The target is carbon monoxide dehydrogenase subunit G from a Gammaproteobacteria bacterium.

Target sequence: MEQSGEYTVSASRERVWEALNDPEVLERCVEGCRSMTVTGEGEFEAVVAAKVGPVKATFTAAIELQDVVAPESYRLQVGVKGGAAGFAKGSAAVQLAECSRDETRLTYHIEGSIGGKLAQIGSRLVQAAARKMAASFFERFAVDIGRSQGV

Starting minibinder sequence: SLSEEERRELYRDAVRYFAVVLKIYEEGEISEEQFEKFKRRFRKAVEAGPEEFEEEAEEFIKEVEDVIL

The two are predicted to dock like this:
């Protein structure tokens, strides 16, 4: 499974970088997120309640940051477990480019694989759910970062 | 247009999506009216001629996604 996207965020690259690395911001921006916990250096655990078609579960995501070049780029390695609901693993590459002092272009590329009940509903539906989750995240992120800027 | 393999894959995806529709209907997550609509849309897609199949199947899949995602 592969997916890419691009967003323009009305904030400086430094502000975008700081927000993307703030677990409280991430918790607010991930739909269904119950917790986002630091588990080590560059390591996080997220607990997310989600539904994909008939598959409903609380998923635990283990997240590891890699290849960090602040404030420009990083990779995420992600392992997701939902018990009987299935599992997924993958990586994301994130890049930030300055468009202007107050405008940042964010690009991402995600790839991964799925197993268990998630695989039984087909990769197309799971990819559609992932696209919606990514869109939801960045919509919430843009709103969140806009509020924190003030005037 | 689609290759023969791409057409087969799209058909399998439409069938998988209808299986999801059946499951969520059985679980009471969509109404009888919604289920009847999905049934008609799925039937229309699988009964479509070669030139219409891609559009009809993609529309069915998108309509299901709009409800379940």
């Amino acid at each position: 499974m592969e997916q890419s996207g691009e967003y323009t965020v009305s904030a400086s690259r430094e502000r975008v970088w700081e927000a993307l690395n703030d677990p409280e911001v991430l918790e607010r921006c991930v739909e269904g997120c119950r917790s986002m916990t630091v588990t080590g250096e560059g390591e996080f655990e997220a607990v997310v309640a989600a539904k994909v078609g008939p598959v409903k579960a609380t998923f635990t995501a283990a997240i590891e940051l890699q290849d960090v070049v602040a404030p420009e780029s990083y990779r995420l390695q992600v392992g997701v477990k939902g018990g009987a609901a299935g599992f997924a693993k993958g990586s994301a590459a994130v890049q930030l480019a300055e468009c202007s002092r107050d405008e940042t272009r964010l690009t991402y590329h995600i790839e991964g694989s799925i197993g268990g009940k998630l695989a039984q509903i087909g990769s197309r539906l799971v990819q559609a759910a992932a696209r919606k989750m990514a869109a939801s995240f960045f919509e919430r992120f843009a709103v969140d970062i806009g509020r924190s800027q003030g005037v | 247009s689609l290759s023969e393999e791409e057409r087969r894959e799209l058909y399998r995806d439409a069938v998988r999506y209808f299986a999801v529709v059946l499951k969520i209907y059985e679980e009471g997550e969509i109404s009888e009216e919604q289920f009847e609509k999905f049934k008609r849309r799925f039937r229309k897609a699988v009964e479509a001629g070669p030139e219409e199949f891609e559009e009809e199947a993609e529309e069915f899949i998108k309509e299901v996604e709009d409800v379940i995602l």

All structures and binding effects here are model predictions, and experiments might show something different.

Assume Val20→Trp is introduced into the binder's first helix. Is binding predicted to drop? Yes, it is. Val20 rests against Pro54 in a target loop, whereas with tryptophan the model cannot place the binder reliably. The large indole ring probably needs more room than this spot offers. The starting design remains the parent, the best so far and the base for further edits.

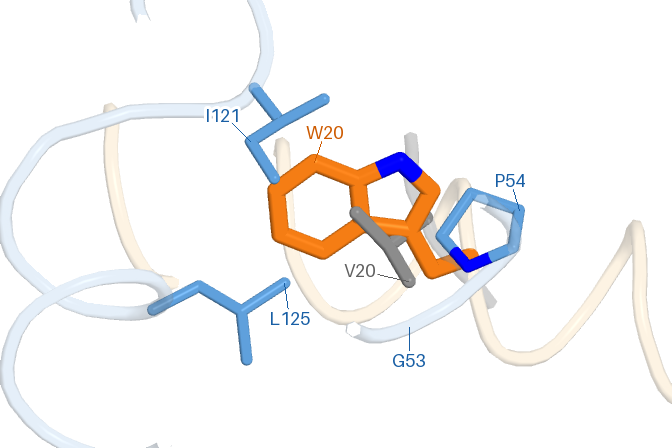
Val20→Trp beside the target's Gly53, Pro54, Ile121 and Leu125, with the old side chain gray, the new one orange and target residues blue. Dashes in these pictures mark polar contacts in a single prediction; the description keeps to bonds found in a majority of the models.

Should I expect Arg16→Leu + Glu65→Val to leave binding intact, or change it? Change it, much for the worse, the prediction says. In the parent, Arg16 on the first helix grazes the target's Ile121 and Gly122, and Glu65 on the third lies against its Ala128. Both charged side chains become hydrophobic, and no dependable complex emerges. Neither edit can be blamed individually, and both are dropped.

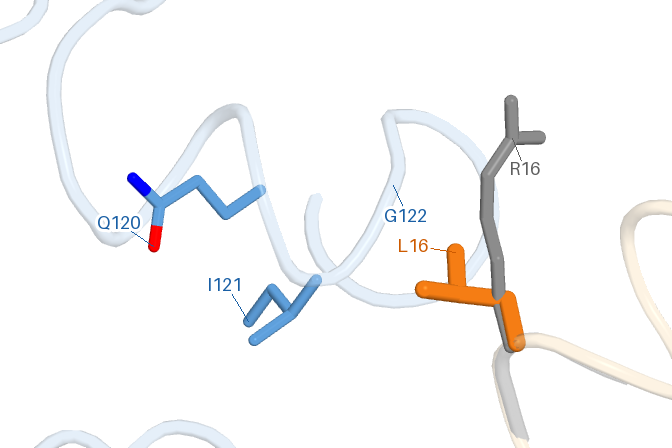
Arg16→Leu, laid onto the parent's pose, near the target's Gln120, Ile121 and Gly122.

Can you help me understand how Ile24→Trp + Ile68→Phe affects recognition of the target? Predicted recognition suffers badly. Ile24, on the first helix, meets the target's Pro54, while Ile68, on the third, meets its Leu125. With aromatic rings at both positions, the binder's placement becomes uncertain. Crowding at either site could be responsible, so the parent keeps both isoleucines.

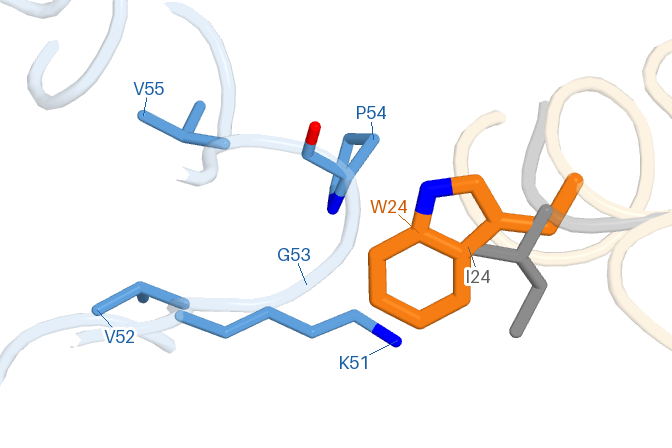
Ile24→Trp, laid onto the parent's pose, beside the target's Lys51 through Val55.

Tighter or looser binding after Asp13→Trp + Glu58→Gln? Much looser, as modelled. Both original residues attend to the target's Arg124: Asp13 touches it from the first helix, and Glu58 forms a salt bridge from the third. This design removes two negative charges around that positive side chain and adds bulk, leaving no trustworthy binding arrangement. Lost attraction is a plausible cause, though the two edits cannot be separated. Neither is kept.

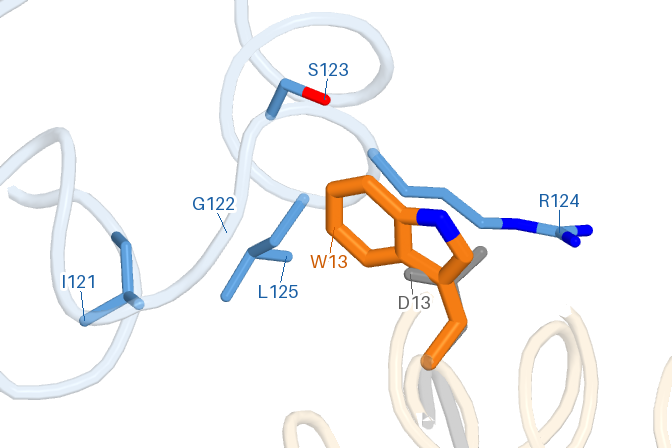
Asp13→Trp, laid onto the parent's pose, beside the target's Ile121 through Leu125, including Arg124.

What is the net effect on binding when the parent receives Tyr17→Thr? A large predicted loss. From the first helix, Tyr17 lies against the target's Arg124 and Leu125 and hydrogen-bonds to the backbone of Leu125. Threonine also has a hydroxyl, but it probably lacks the reach and broad surface to do the same work. The model finds no convincing fit, and tyrosine stays.

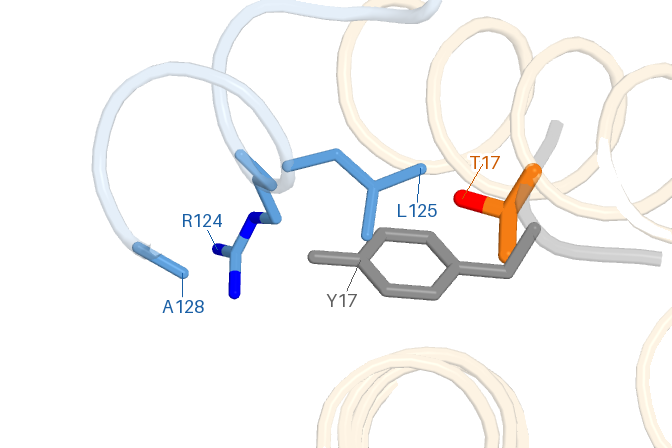
Tyr17→Thr beside the target's Arg124, Leu125 and Ala128.

Is predicted binding lower or higher after Val20→Ser? Higher. Serine touches the target's Pro54 just as valine does, so the contacts alone do not explain the gain. Together with the tryptophan result, it suggests that a small side chain lets the first helix settle more comfortably against the target loop. This design becomes the parent.

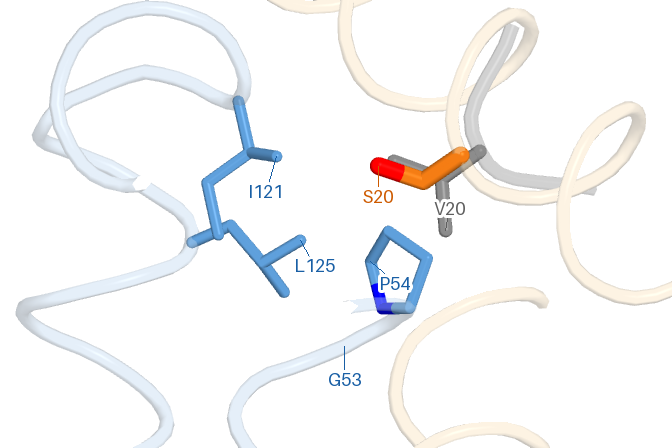
Val20→Ser beside the target's Gly53, Pro54, Ile121 and Leu125.

Suppose Ile61→Phe is introduced. Is binding predicted to drop? No, it is predicted to rise. Position 61, on the third helix, contacts the target's Arg124 both before and after the edit. A flat aromatic ring can cover more of an arginine side chain and attract its positive charge, which may account for the improvement. Phe61 joins Ser20 in the new parent.

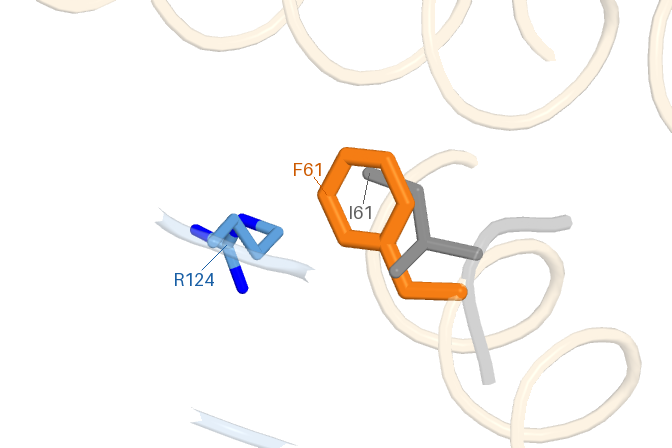
Ile61→Phe beside the target's Arg124.

Should I expect Leu10→Trp to preserve binding, or change it? Expect a sharp change for the worse. Leu10, early in the first helix, only brushes the target's Arg124, yet with tryptophan the model cannot settle on a bound position. So faint a contact explains little, although the larger ring might disturb the binder's own packing or crowd the residues around the arginine. Leucine is retained.

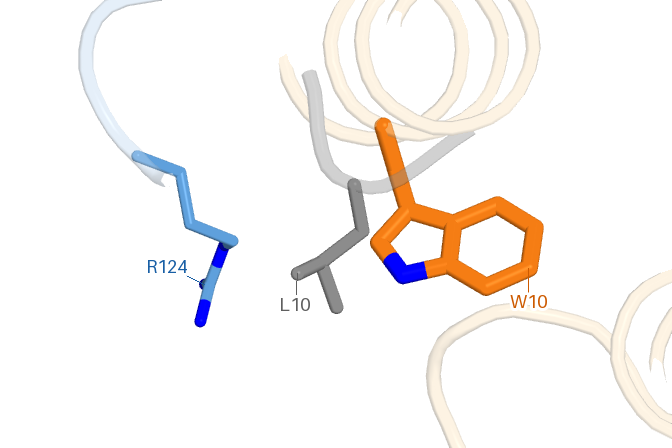
Leu10→Trp, laid onto the parent's pose, near the target's Arg124.

I wonder what Phe61→Tyr does to the binder's recognition of the target. Modelled recognition suffers severely. Phe61 lies against the target's Arg124, and tyrosine adds just a hydroxyl to that ring, yet the complex can no longer be predicted with confidence. Perhaps the hydroxyl has no room, or is buried without a hydrogen-bonding partner. An aromatic ring alone is evidently not enough, and Phe61 stays.

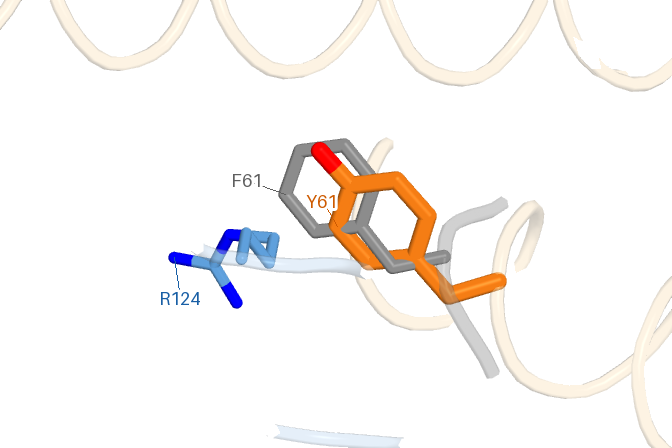
Phe61→Tyr, laid onto the parent's pose, beside the target's Arg124.

Tighter or looser after Asp13→Glu? Looser, by prediction. In the current parent, Asp13 both touches the target's Arg124 and forms a salt bridge with it. Glutamate keeps the contact but loses the bridge, despite carrying the same charge. Its extra methylene group probably puts the carboxylate out of position, so the parent keeps the shorter aspartate.

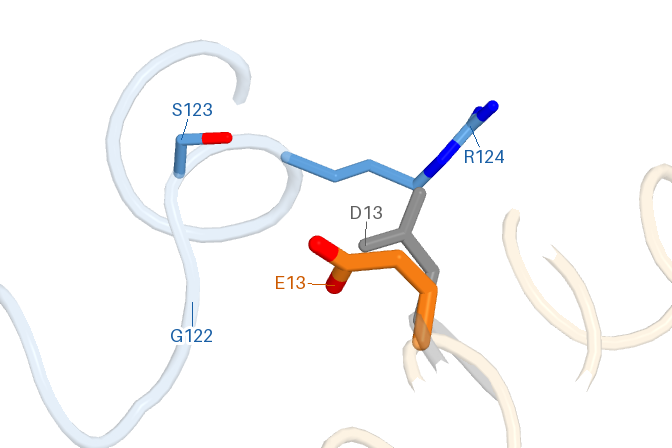
Asp13→Glu beside the target's Gly122, Ser123 and Arg124.

What is the net effect on binding of altering the parent with Phe61→Glu? A heavy loss is computed. An acid might seem a natural partner for the target's Arg124, but replacing the ring that rests against it leaves the binder without a reliable placement. Isoleucine, phenylalanine, tyrosine and glutamate together suggest that this third-helix position needs a wholly nonpolar side chain. The edit is discarded.

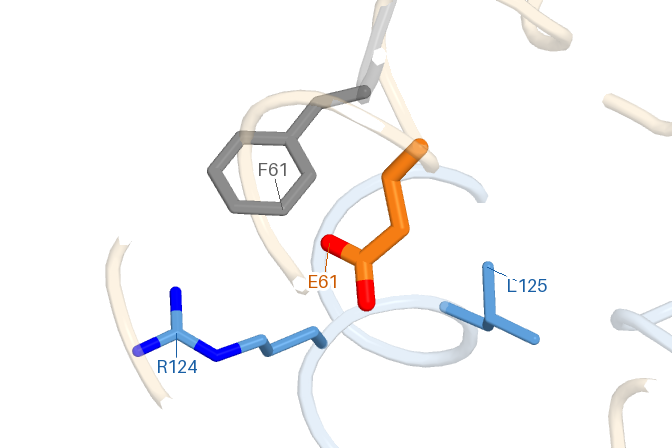
Phe61→Glu beside the target's Arg124 and Leu125.

Is binding lower or higher after Glu27→Gln? Neither; it is predicted to be essentially the same. Glu27, at the end of the first helix, makes only glancing contact with the target's Pro54 and Lys56. Glutamine gains a hydrogen bond to the backbone of Pro54 but gives up a negative charge near the lysine. These effects may cancel, or this position may contribute little. The parent is unchanged.

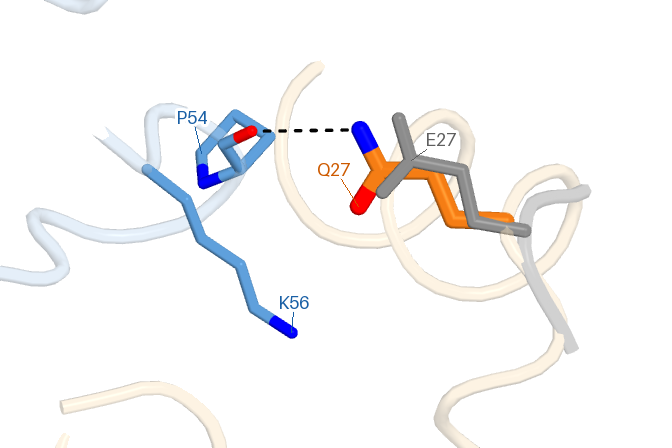
Glu27→Gln beside the target's Pro54 and Lys56.

Assume Leu10→Gln is introduced. Is binding predicted to fall? Yes. Leucine's light touch on the target's Arg124 gives way to no lasting target contact at this position. The arginine also changes partners, losing its salt bridge with the binder's Asp13 and gaining one with Glu65. Since tryptophan also fares poorly here, leucine's size and nonpolar character may help organise the neighbouring side chains. Leu10 stays.

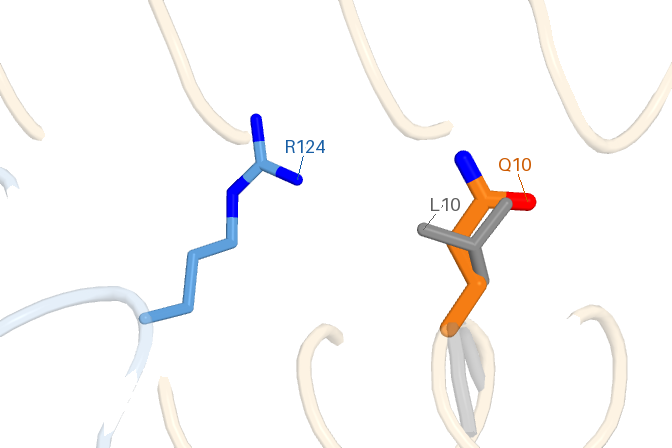
Leu10→Gln near the target's Arg124.

Should I expect Tyr17→Met + Glu27→Ile to leave binding intact, or alter it? Alter it, with a steep predicted decline. In the parent, Tyr17 lies across the target's Arg124 and Leu125, while Glu27 skims its Pro54 and Lys56. The edited binder has no well-defined position on the target. The earlier threonine result makes loss of the tyrosine the likelier cause, but Ile27 could contribute. Neither edit carries forward.

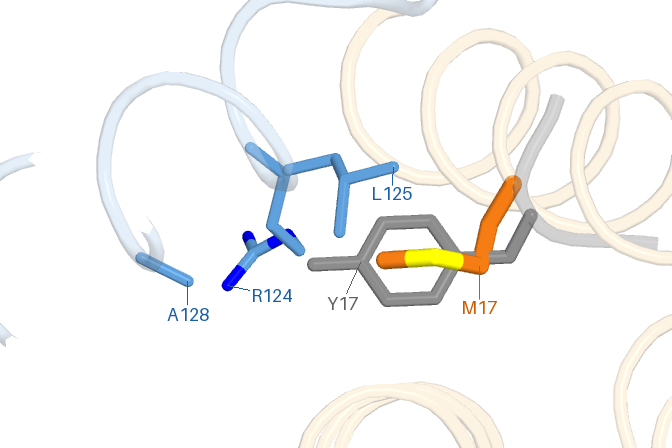
Tyr17→Met beside the target's Arg124, Leu125 and Ala128.

Could you explain how Tyr17→Asp affects recognition? Recognition is predicted to suffer greatly. Aspartate offers a negative charge near the target's Arg124, but removes the ring that covers both that residue and Leu125, and the modelled complex becomes unreliable. Threonine, methionine and aspartate all lack that ring, which suggests that its broad surface is what matters. Tyr17 remains.

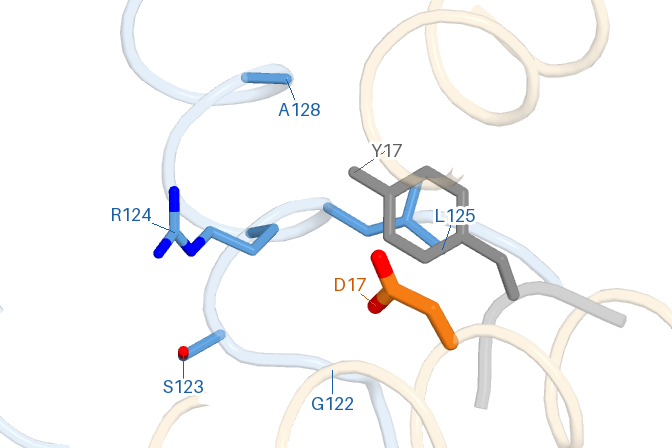
Tyr17→Asp beside the target's Gly122, Ser123, Arg124, Leu125 and Ala128.

Tighter or looser binding after Arg16→Glu? Looser, according to the model. Arg16 now rests against the target's Ile121, whereas glutamate only grazes Ile121, Gly122 and Ser123. The loss could reflect reduced contact, or an unwelcome negative charge one helical turn from the binder's Asp13. The contacts do not settle which, and the edit is dropped.

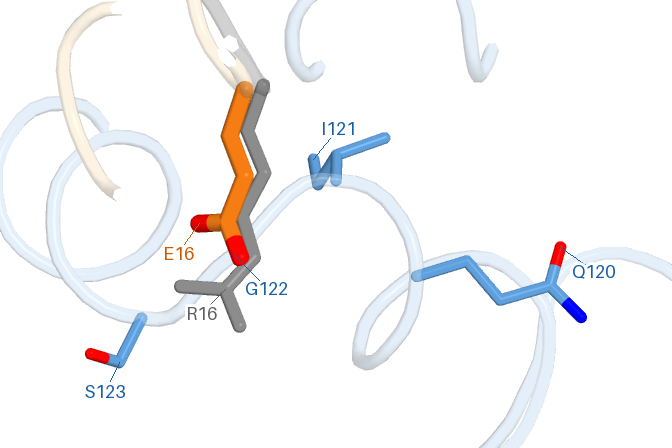
Arg16→Glu beside the target's Gln120, Ile121, Gly122 and Ser123.

What is the net effect on binding when the parent takes Ile24→Asn? A substantial predicted loss. Ile24 sits against the target's Gly53 and Pro54, and asparagine trades those contacts for a hydrogen bond to its Lys51. The binder's Ile68 also loses touch with the target's Gly53 and Leu125. The new polar bond appears to be poor compensation for nonpolar packing along this loop, so the parent stands.

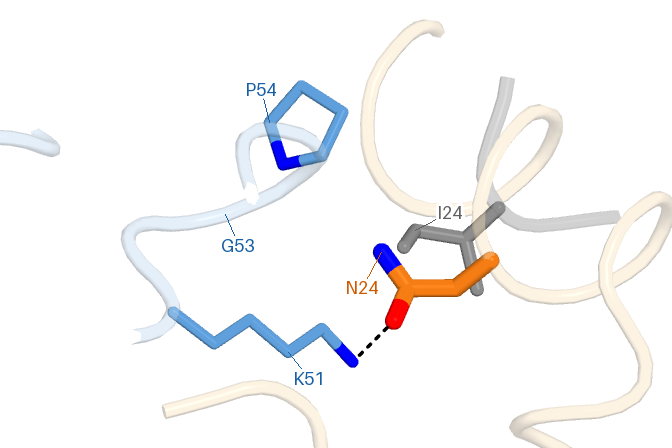
Ile24→Asn beside the target's Lys51, Gly53 and Pro54.

Is predicted binding lower or higher after Arg16→Leu + Ile24→Val? Higher. Leu16 lightly touches the target's Gln120, Ile121 and Gly122, replacing arginine's firmer contact with Ile121. Val24 keeps the contact with the target's Pro54 but gives up Gly53. Meanwhile, the binder's Ile68 leaves the target's Leu125 and gains a backbone hydrogen bond to its Lys51. A small resettling of the interface may explain the gain, but neither edit can take sole credit. Leu16 also appears in the earlier, much poorer design with Val65, so its effect may depend on its company. Both edits are kept.

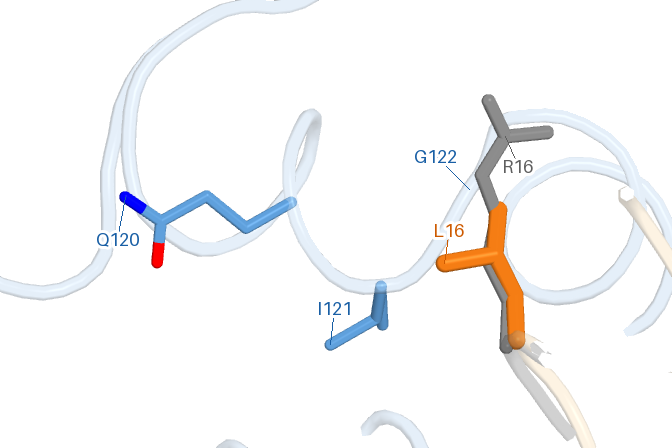
Arg16→Leu beside the target's Gln120, Ile121 and Gly122.

This last design is the best overall, combining Arg16→Leu + Val20→Ser + Ile24→Val + Ile61→Phe. Its interface is modelled with confidence, and it is predicted to bind far better than the starting design.

Final sequence: SLSEEERRELYRDAVLYFASVLKVYEEGEISEEQFEKFKRRFRKAVEAGPEEFEEEAEEFFKEVEDVIL

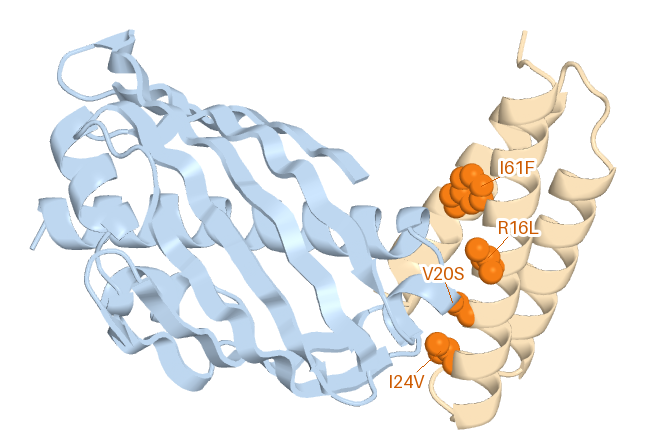
The whole final complex, with the target pale blue, the binder pale orange and the side chains that differ from the start shown as orange spheres.

Around the target's Arg124, the predictions favor a mixture of rings and acids: the binder's Tyr17 and Phe61 lie against the arginine, while Asp13 and Glu58 form salt bridges with it. Tyr17 also covers the target's Leu125, and Leu10 seems to support this cluster despite making little direct contact.

At the target's Pro54 loop, they favor compact side chains, with serine at binder position 20 and nonpolar valine at 24, the latter tested only alongside Leu16. The binder's Lys23 also touches the proline, and Glu29 forms salt bridges with the target's Lys51 and Lys56. At the binder's tail, Glu65 meets the target's Ala128, Ile68 its Lys51 and Gly53, and Leu69 its Val52, Leu125, Ala128, Ala129 and Lys132. The needs of these supporting positions are less certain, since none is edited alone.

The predictions argue against tryptophan at binder positions 10 and 20, polar groups at 61, glutamine at 10, asparagine at 24, glutamate at 13 or 16, and giving up the ring at 17. They favor side chains that fit closely, and a matching charge or a new hydrogen bond is not enough on its own.